Side-chain changes in a minibinder against a DUF4242 domain-containing protein

Target, from Chloroflexota (possibly one domain of the protein): MARFIVVHKAPFTEEELIARAKAAPSYMPEGVSWRCSYCDFASSRHFCEWEAPDEKVLKRVLTFTQTPFETIHRVRRMDAVKAEFEK

Starting binder, 94 residues: KRKFINEFYEKYEDDPAARDIFRYIIQKAQAIASEKNKKKKEIYIKKIKELAEEMSKNRSKEFRKDVIKLVDYIIEDFENGGFSNVKKKEKKKQ

Here is the predicted structure of the unmutated complex.
């Protein structure tokens, strides 16, 4: 299981993102979940955290859910307050 | 079941028409998830079923079966409240 940041350049509204988040559990395959998002509404760019087995599976999900994206980055989360990487 | 959804994505990955049908189903799922009015929610649930049948009727029987099962699965998840089974159905289990 890996962590990804997906960057979307899209004119999503706050209401649309909430609706997508409420519906997502009903159609996500096993092992794939949208965890949270950091939204820059001024530039229409959204930085979304995902869990998935690998990038190929994540891209397939994003394609089927009609979720356009600019980039996908496999990442590790570092907690600066605790000064440690999350596992 | 999430395994079925995995299989659906893998099976139809290279089928643009299947992805288009899935897009419409997801749009209705979003509407259902956001709707507070019970009457409207019931209408959206009925429409998603009708959409699945209409869009798949000129496709193979295998595809039609898969799409109907997908929709049933999505609707069931909404009725089970994707958050928990807090609806107490066992109040007379003694």
């Amino acid at each position: 299981m890996a962590r990804f940041i997906v960057v979307h350049k899209a004119p999503f509204t706050e209401e649309e993102l909430i609706a997508r988040a409420k519906a997502a559990p009903s159609y996500m395959p096993e092992g794939v979940s949208w965890r949270c998002s950091y939204c820059d509404f001024a530039s229409s760019r959204h930085f979304c955290e995902w869990e998935a087995p690998d990038e190929k599976v994540l891209k397939r999900v994003l394609t089927f859910t009609q979720t356009p994206f600019e980039t996908i980055h496999r990442v590790r989360r570092m907690d600066a307050v605790k000064a440690e990487f999350e596992k | 079941k999430r395994k079925f959804i995995n299989e659906f994505y893998e099976k139809y990955e290279d089928d643009p028409a299947a992805r288009d049908i899935f897009r419409y189903i997801i749009q209705k799922a979003q509407a259902i998830a956001s709707e507070k009015n019970k009457k409207k929610k019931e209408i959206y649930i009925k429409k998603i079923k009708e959409l699945a049948e209409e869009m798949s009727k000129n496709r193979s029987k295998e595809f039609r079966k898969d799409v109907i099962k997908l929709v049933d699965y999505i609707i069931e998840d909404f009725e089970n409240g994707g958050f928990s089974n807090v609806k107490k159905k066992e109040k007379k289990k003694q």

The target site comprised a helical stretch from A19 to Y27, the loop from M28 to E30, and a helical patch of R60, V61, F64 and T65 followed by Q66. The binder faced it with its N-terminus and helices 1, 2 and 4. All structures and binding effects here were computed, not measured. Each mutant was built on and compared with the template, the best design up to then. Residues belong to the binder unless marked as the target's.

The first mutant combined F8I and R23K. F8 had rested on target F64, and R23 on target Q66. The variant was predicted to keep about the same affinity and was not adopted. K23 still reached target Q66, while I8 had no steady contact, suggesting that the ring at position 8 was dispensable.

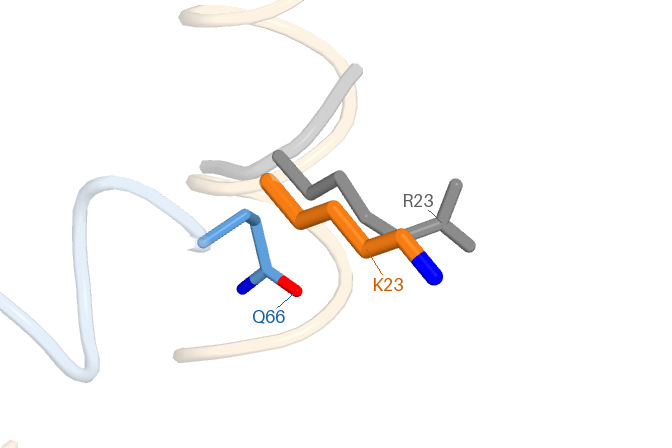
R23K beside target Q66, with the old side chain gray, the new one orange and target residues blue. Throughout, dashed lines are the polar contacts of just the one model drawn; the discussion ignores those that don't recur across predictions.

R2K, F8Y, Y9R and E13N came together. R2 had touched target P25 and E30, F8 target F64, and E13 had formed a salt bridge with target R60. Y9 had hydrogen-bonded to the target Y27 backbone amid target P29, R60, V61 and F64. The model indicated impaired binding, with no reliable placement of the binder. Putting a charge into Y9's largely nonpolar niche and removing the salt bridge were plausible causes, but neither was isolated.

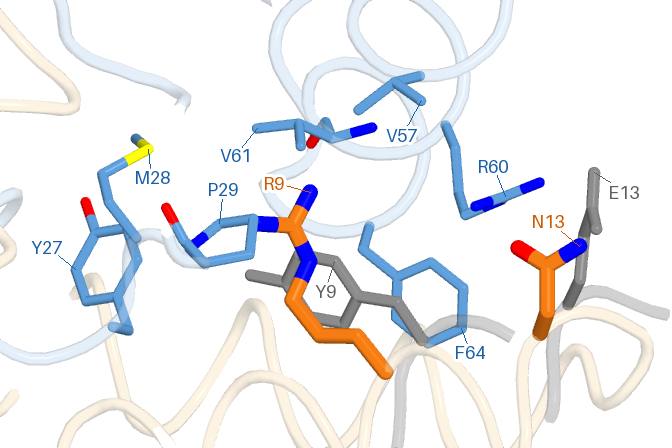
Y9R and E13N overlaid on the earlier pose, near target Y27, P29, R60, V61 and F64.

Next came Y12M, N85G and K93A. Y12 had grazed target F64, and the others had no steady contact. Predicted binding improved, and this became the template. M12 packed on target F64, and hydrogen bonds appeared from N6 to the target E30 backbone and from Q27 to target Q66. Flexible methionine may have fitted the ring better, although the three changes shared the credit.

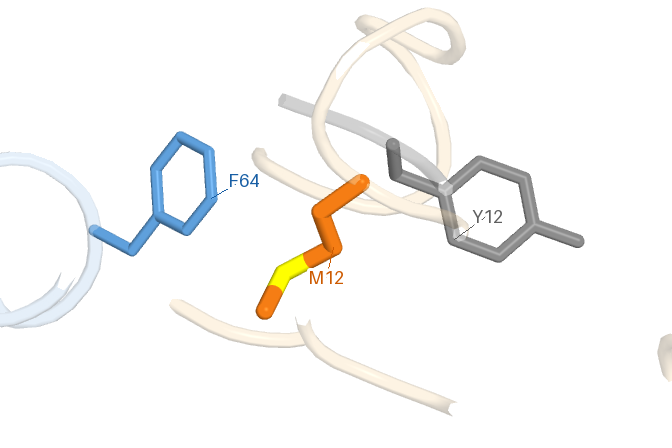
Y12M beside target F64.

Y9F removed the hydroxyl from the tyrosine that bonded to the target Y27 backbone and lay against target P29, V61 and F64. Binding dropped sharply, per the model, and no dependable pose emerged. Since the ring remained, the hydrogen bond was probably what was missed.

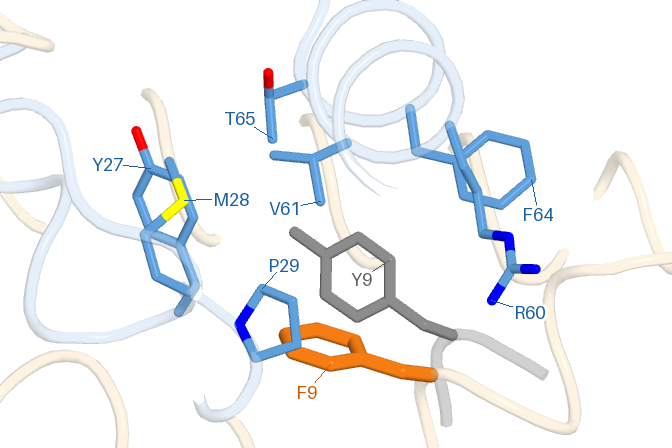
Y9F overlaid on the earlier pose, among target Y27, P29, V61 and F64.

Another mutant carried N6H, F22L and S84K. N6 had bonded to the target E30 backbone, F22 had packed on target Y27, F64 and T65, and S84 had no steady partner. It was expected to lose much affinity, and its position on the target was uncertain. Either the altered hydrogen-bond donor or the lost aromatic ring could have been responsible.

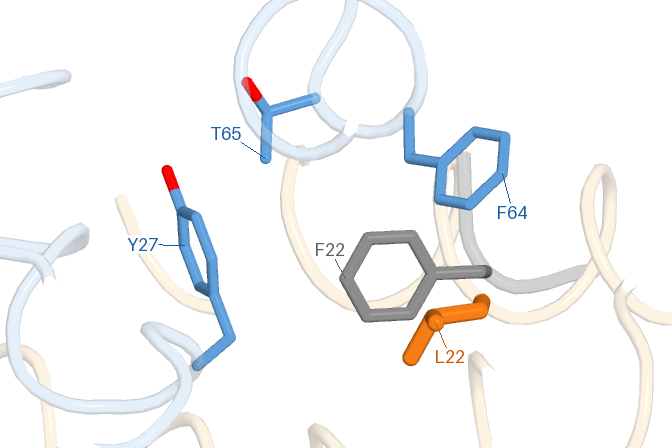
F22L overlaid on the earlier pose, near target Y27, F64 and T65.

K1T and R2H altered the N-terminus, where K1 had brushed target S26 and R2 had lain against target E30. The model returned greatly impaired binding and no trustworthy pose. Both changes removed positive charge, which may have mattered beside that glutamate.

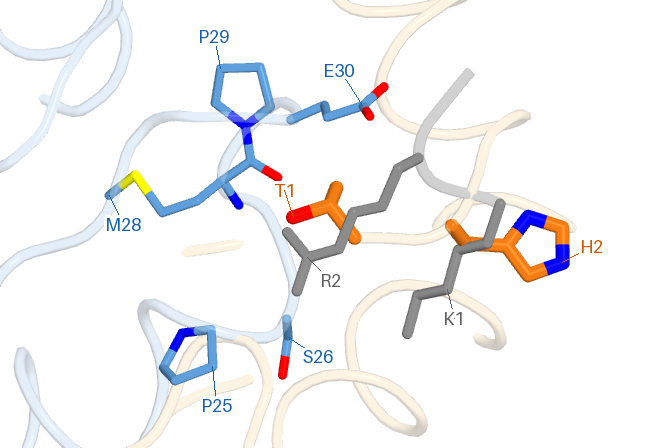
K1T and R2H overlaid on the earlier pose, near target P25, S26 and E30.

R19N shortened an arginine that had packed on target F64. Predicted binding deteriorated steeply, and the complex could not be modelled with confidence. Asparagine probably lacked the reach to cover that ring, and it is also a poorer helix former.

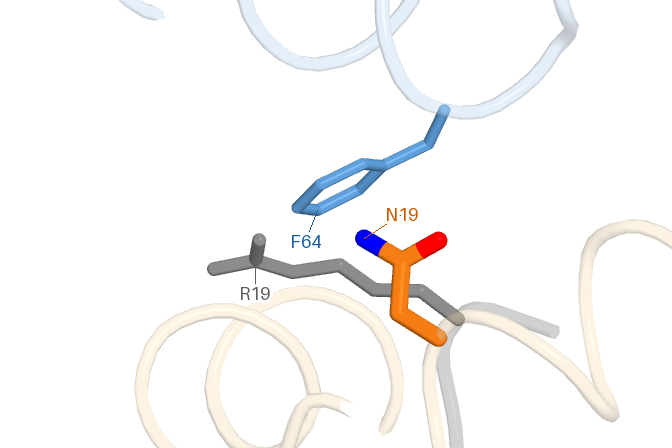
R19N beside target F64.

R2K was then tried alone, at the position touching target E30. Computed binding rose, making this the template. K2 kept that contact while the pose shifted, adding a salt bridge from E10 to target R60 and a hydrogen bond from D77 to target S26. A slimmer positive side chain may have let the binder settle differently. This also made R2K an unlikely culprit in the earlier four-change mutant.

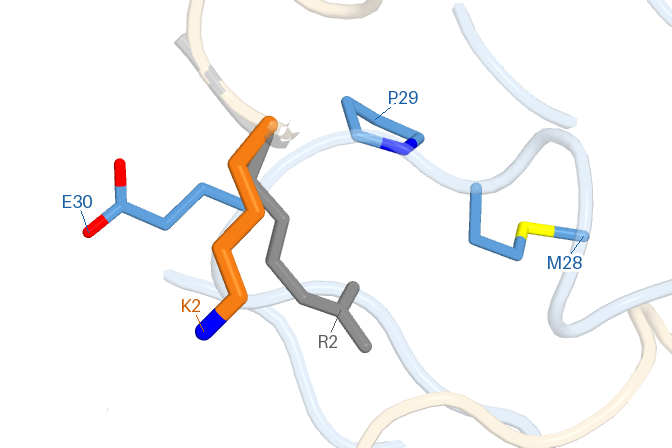
R2K near target M28, P29 and E30.

E90M replaced a helix 4 residue with no steady target contact. The variant was predicted to retain roughly the template's affinity and was set aside. M90 found no partner either. The pose moved and E10 lost its salt bridge to target R60, which apparently contributed little.

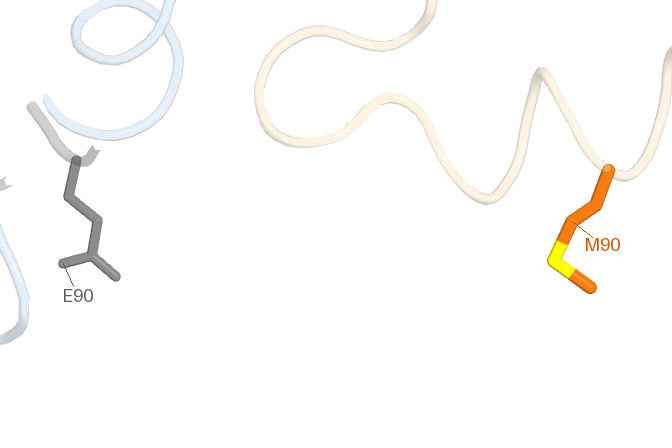
E90M, with the old binder overlaid on the new pose and no target residue close enough to draw.

D72K, K89E, K92A and A93S likewise changed helix 4 residues that had stayed clear of the target. The model showed essentially unaltered binding, so the template stood. None of them gained a contact, and a shift in pose broke the polar links of E10 and D77. Rearranging charge away from the interface seemed to matter little.

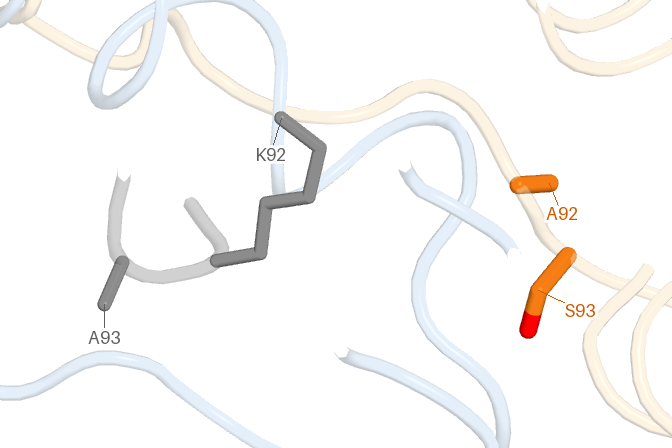
K92A and A93S, with the old binder overlaid on the new pose and no target residue within drawing range.

I26V, Q30I and D77A were combined. I26 had packed on target Y27 and T65, Q30 had touched target A19 and R20 and bonded to target Y27, and D77 had bonded to target S26. Predicted binding held about steady, and the template was kept. In a shifted pose, V26 and I30 preserved the packing, but both hydrogen bonds went. New contacts, including Y73 on target S26, may have compensated.

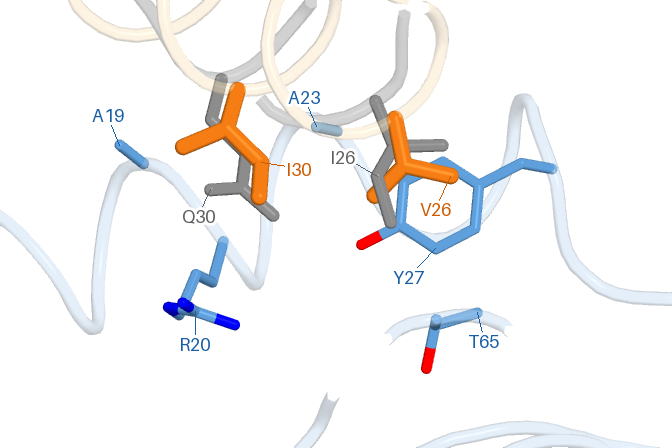
Q30I and I26V near target A19, R20, A23, Y27 and T65.

F22V put a small branched residue in place of the ring spanning target Y27, F64 and T65. Binding fell, according to the model. V22 reached only target F64, the pose moved, and N6 lost its bond to the target E30 backbone. Valine was probably too small to fill the space.

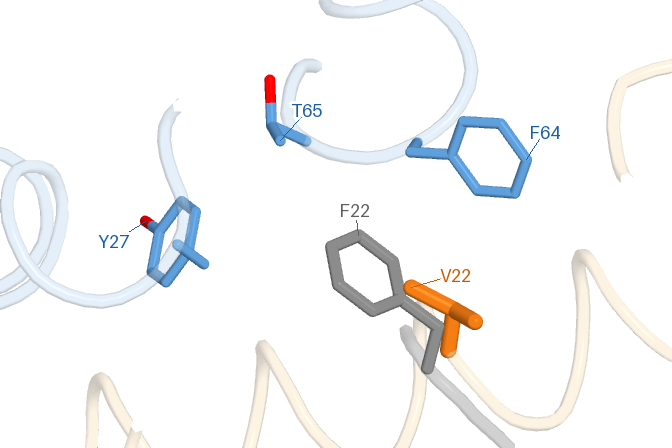
F22V near target Y27, F64 and T65.

A29L and G81R enlarged two small residues. A29 had only skimmed target A23, and G81 had no steady contact. The variant was predicted to gain substantial affinity and became the template. L29 packed on target A23 and Y27, while R81 lay on target P25 and hydrogen-bonded to target S26 and the target K22 backbone. The pose shifted, leaving F22 on target Y27 alone. Both changes plausibly filled unused space along the target helix, though their shares were not separated.

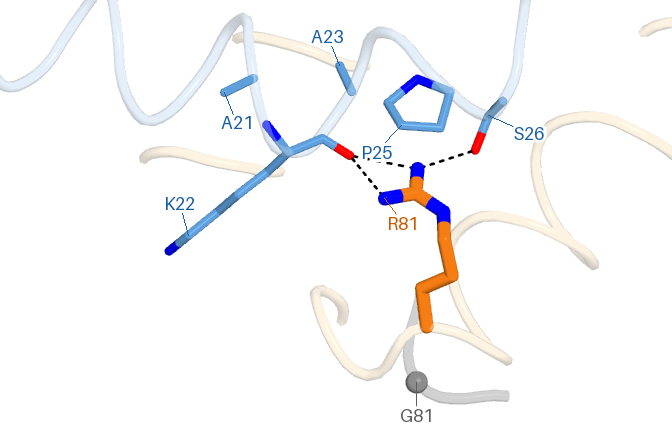
G81R near target K22, A23, P25 and S26.

F22L, R23K and F78L followed. F22 had rested on target Y27, R23 had touched target Q66 and bonded to the target T63 backbone, and F78 had covered target K22 and A23, with a backbone hydrogen bond to target S26. The model gave severely impaired binding. L22 moved to target F64 and T65, K23 lost the hydrogen bond, and L78 scarcely reached the target. The missing rings seemed likelier causes than R23K, which had been tolerated earlier.

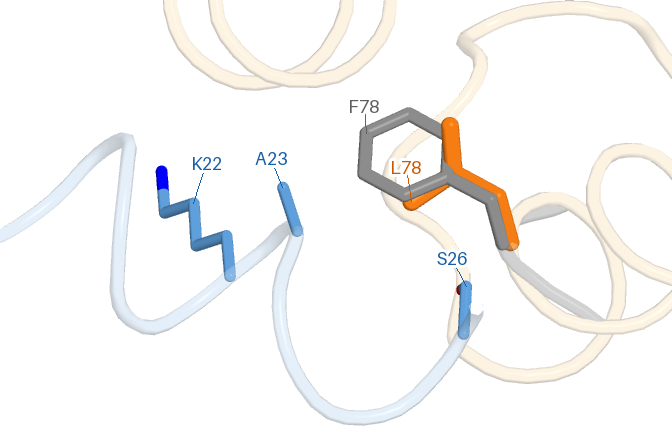
F78L near target K22, A23 and S26.

A33F enlarged an alanine lying against target A19 and K22. Predicted binding deteriorated markedly. F33 kept those contacts and added target A23, but F78 lost target K22 and A23, and I5 lost target Y27. The new ring probably crowded out existing packing.

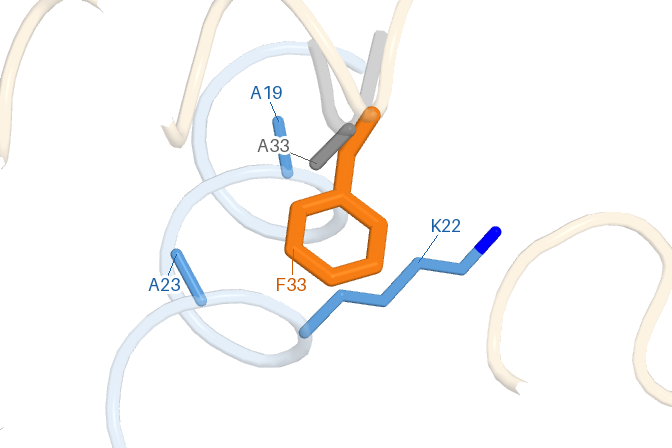
A33F against target A19, K22 and A23.

R23L, I26V, Q30I and G82N were made together. R23 had engaged target T63 and Q66, I26 target Y27 and T65, and Q30 target R20, while G82 had no steady partner. Modelled binding rose, and this became the template. L23 traded the hydrogen bond for packing on target T65 and Q66, V26 and I30 kept their predecessors' partners, and N82 packed on target K22 and bonded to its backbone. The new contacts suggested L23 or N82 as the source, but neither was tried alone.

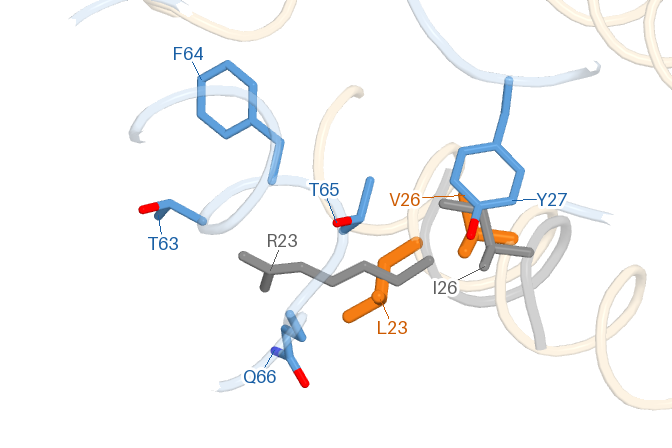
R23L and I26V near target Y27, T63, T65 and Q66.

Y9A removed both the hydroxyl that bonded to the target Y27 backbone and the ring that met target P29, V61 and F64. The variant was expected to lose a great deal of affinity and was discarded. A9 made only glancing contact with target F64. Together with Y9F, this suggested that the niche needed the whole tyrosine.

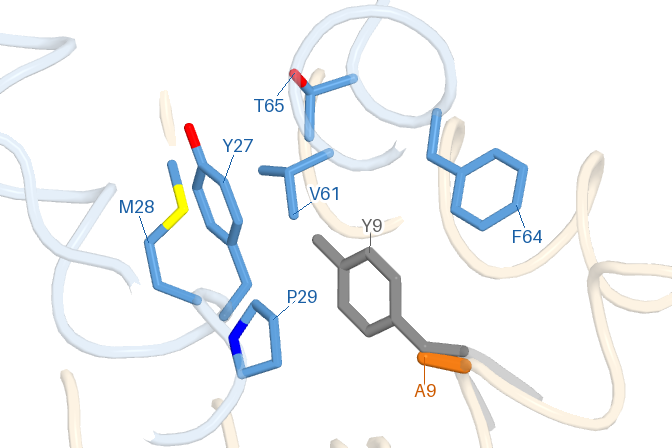
Y9A among target Y27, P29, V61 and F64.

The best design carried R2K, Y12M, R23L, I26V, A29L, Q30I, G81R, G82N, N85G and K93A. Its interface was modelled confidently, and it was predicted to bind far better than the start.

Final binder: KKKFINEFYEKMEDDPAARDIFLYIVQKLIAIASEKNKKKKEIYIKKIKELAEEMSKNRSKEFRKDVIKLVDYIIEDFENRNFSGVKKKEKKAQ

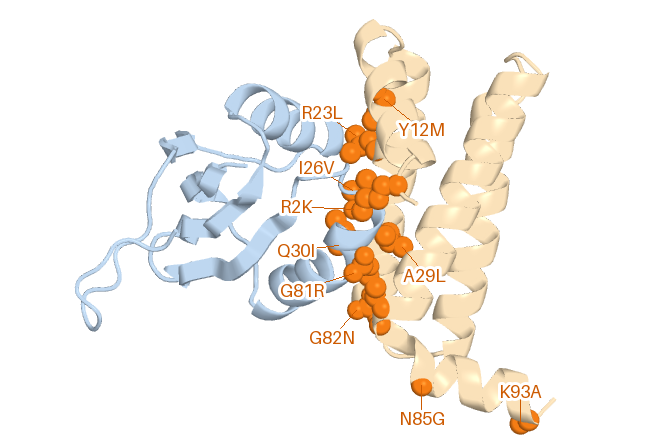
The final complex, with the target pale blue, the binder pale orange and side chains that differ from the start as orange spheres.

The predictions favored a binder that covered target Y27 and F64 with nonpolar surface and hydrogen-bonded to the nearby backbone. The clearest single-change evidence supported tyrosine at 9, a long side chain such as arginine at 19, a large one such as phenylalanine at 22, and a small one at 33. Lysine was preferred to arginine at 2. Grouped changes gave less certain support to M12 on target F64, L23 on target T65 and Q66, L29 on target A23 and Y27, and F78, R81 and N82 along target K22 to S26. Smaller or branched aliphatic residues were tolerated at 26 and 30. The predictions argued against removing the Y9 hydroxyl, shortening R19 or F22, crowding position 33 and, more tentatively, stripping N-terminal positive charge, while changing charges away from the interface offered little.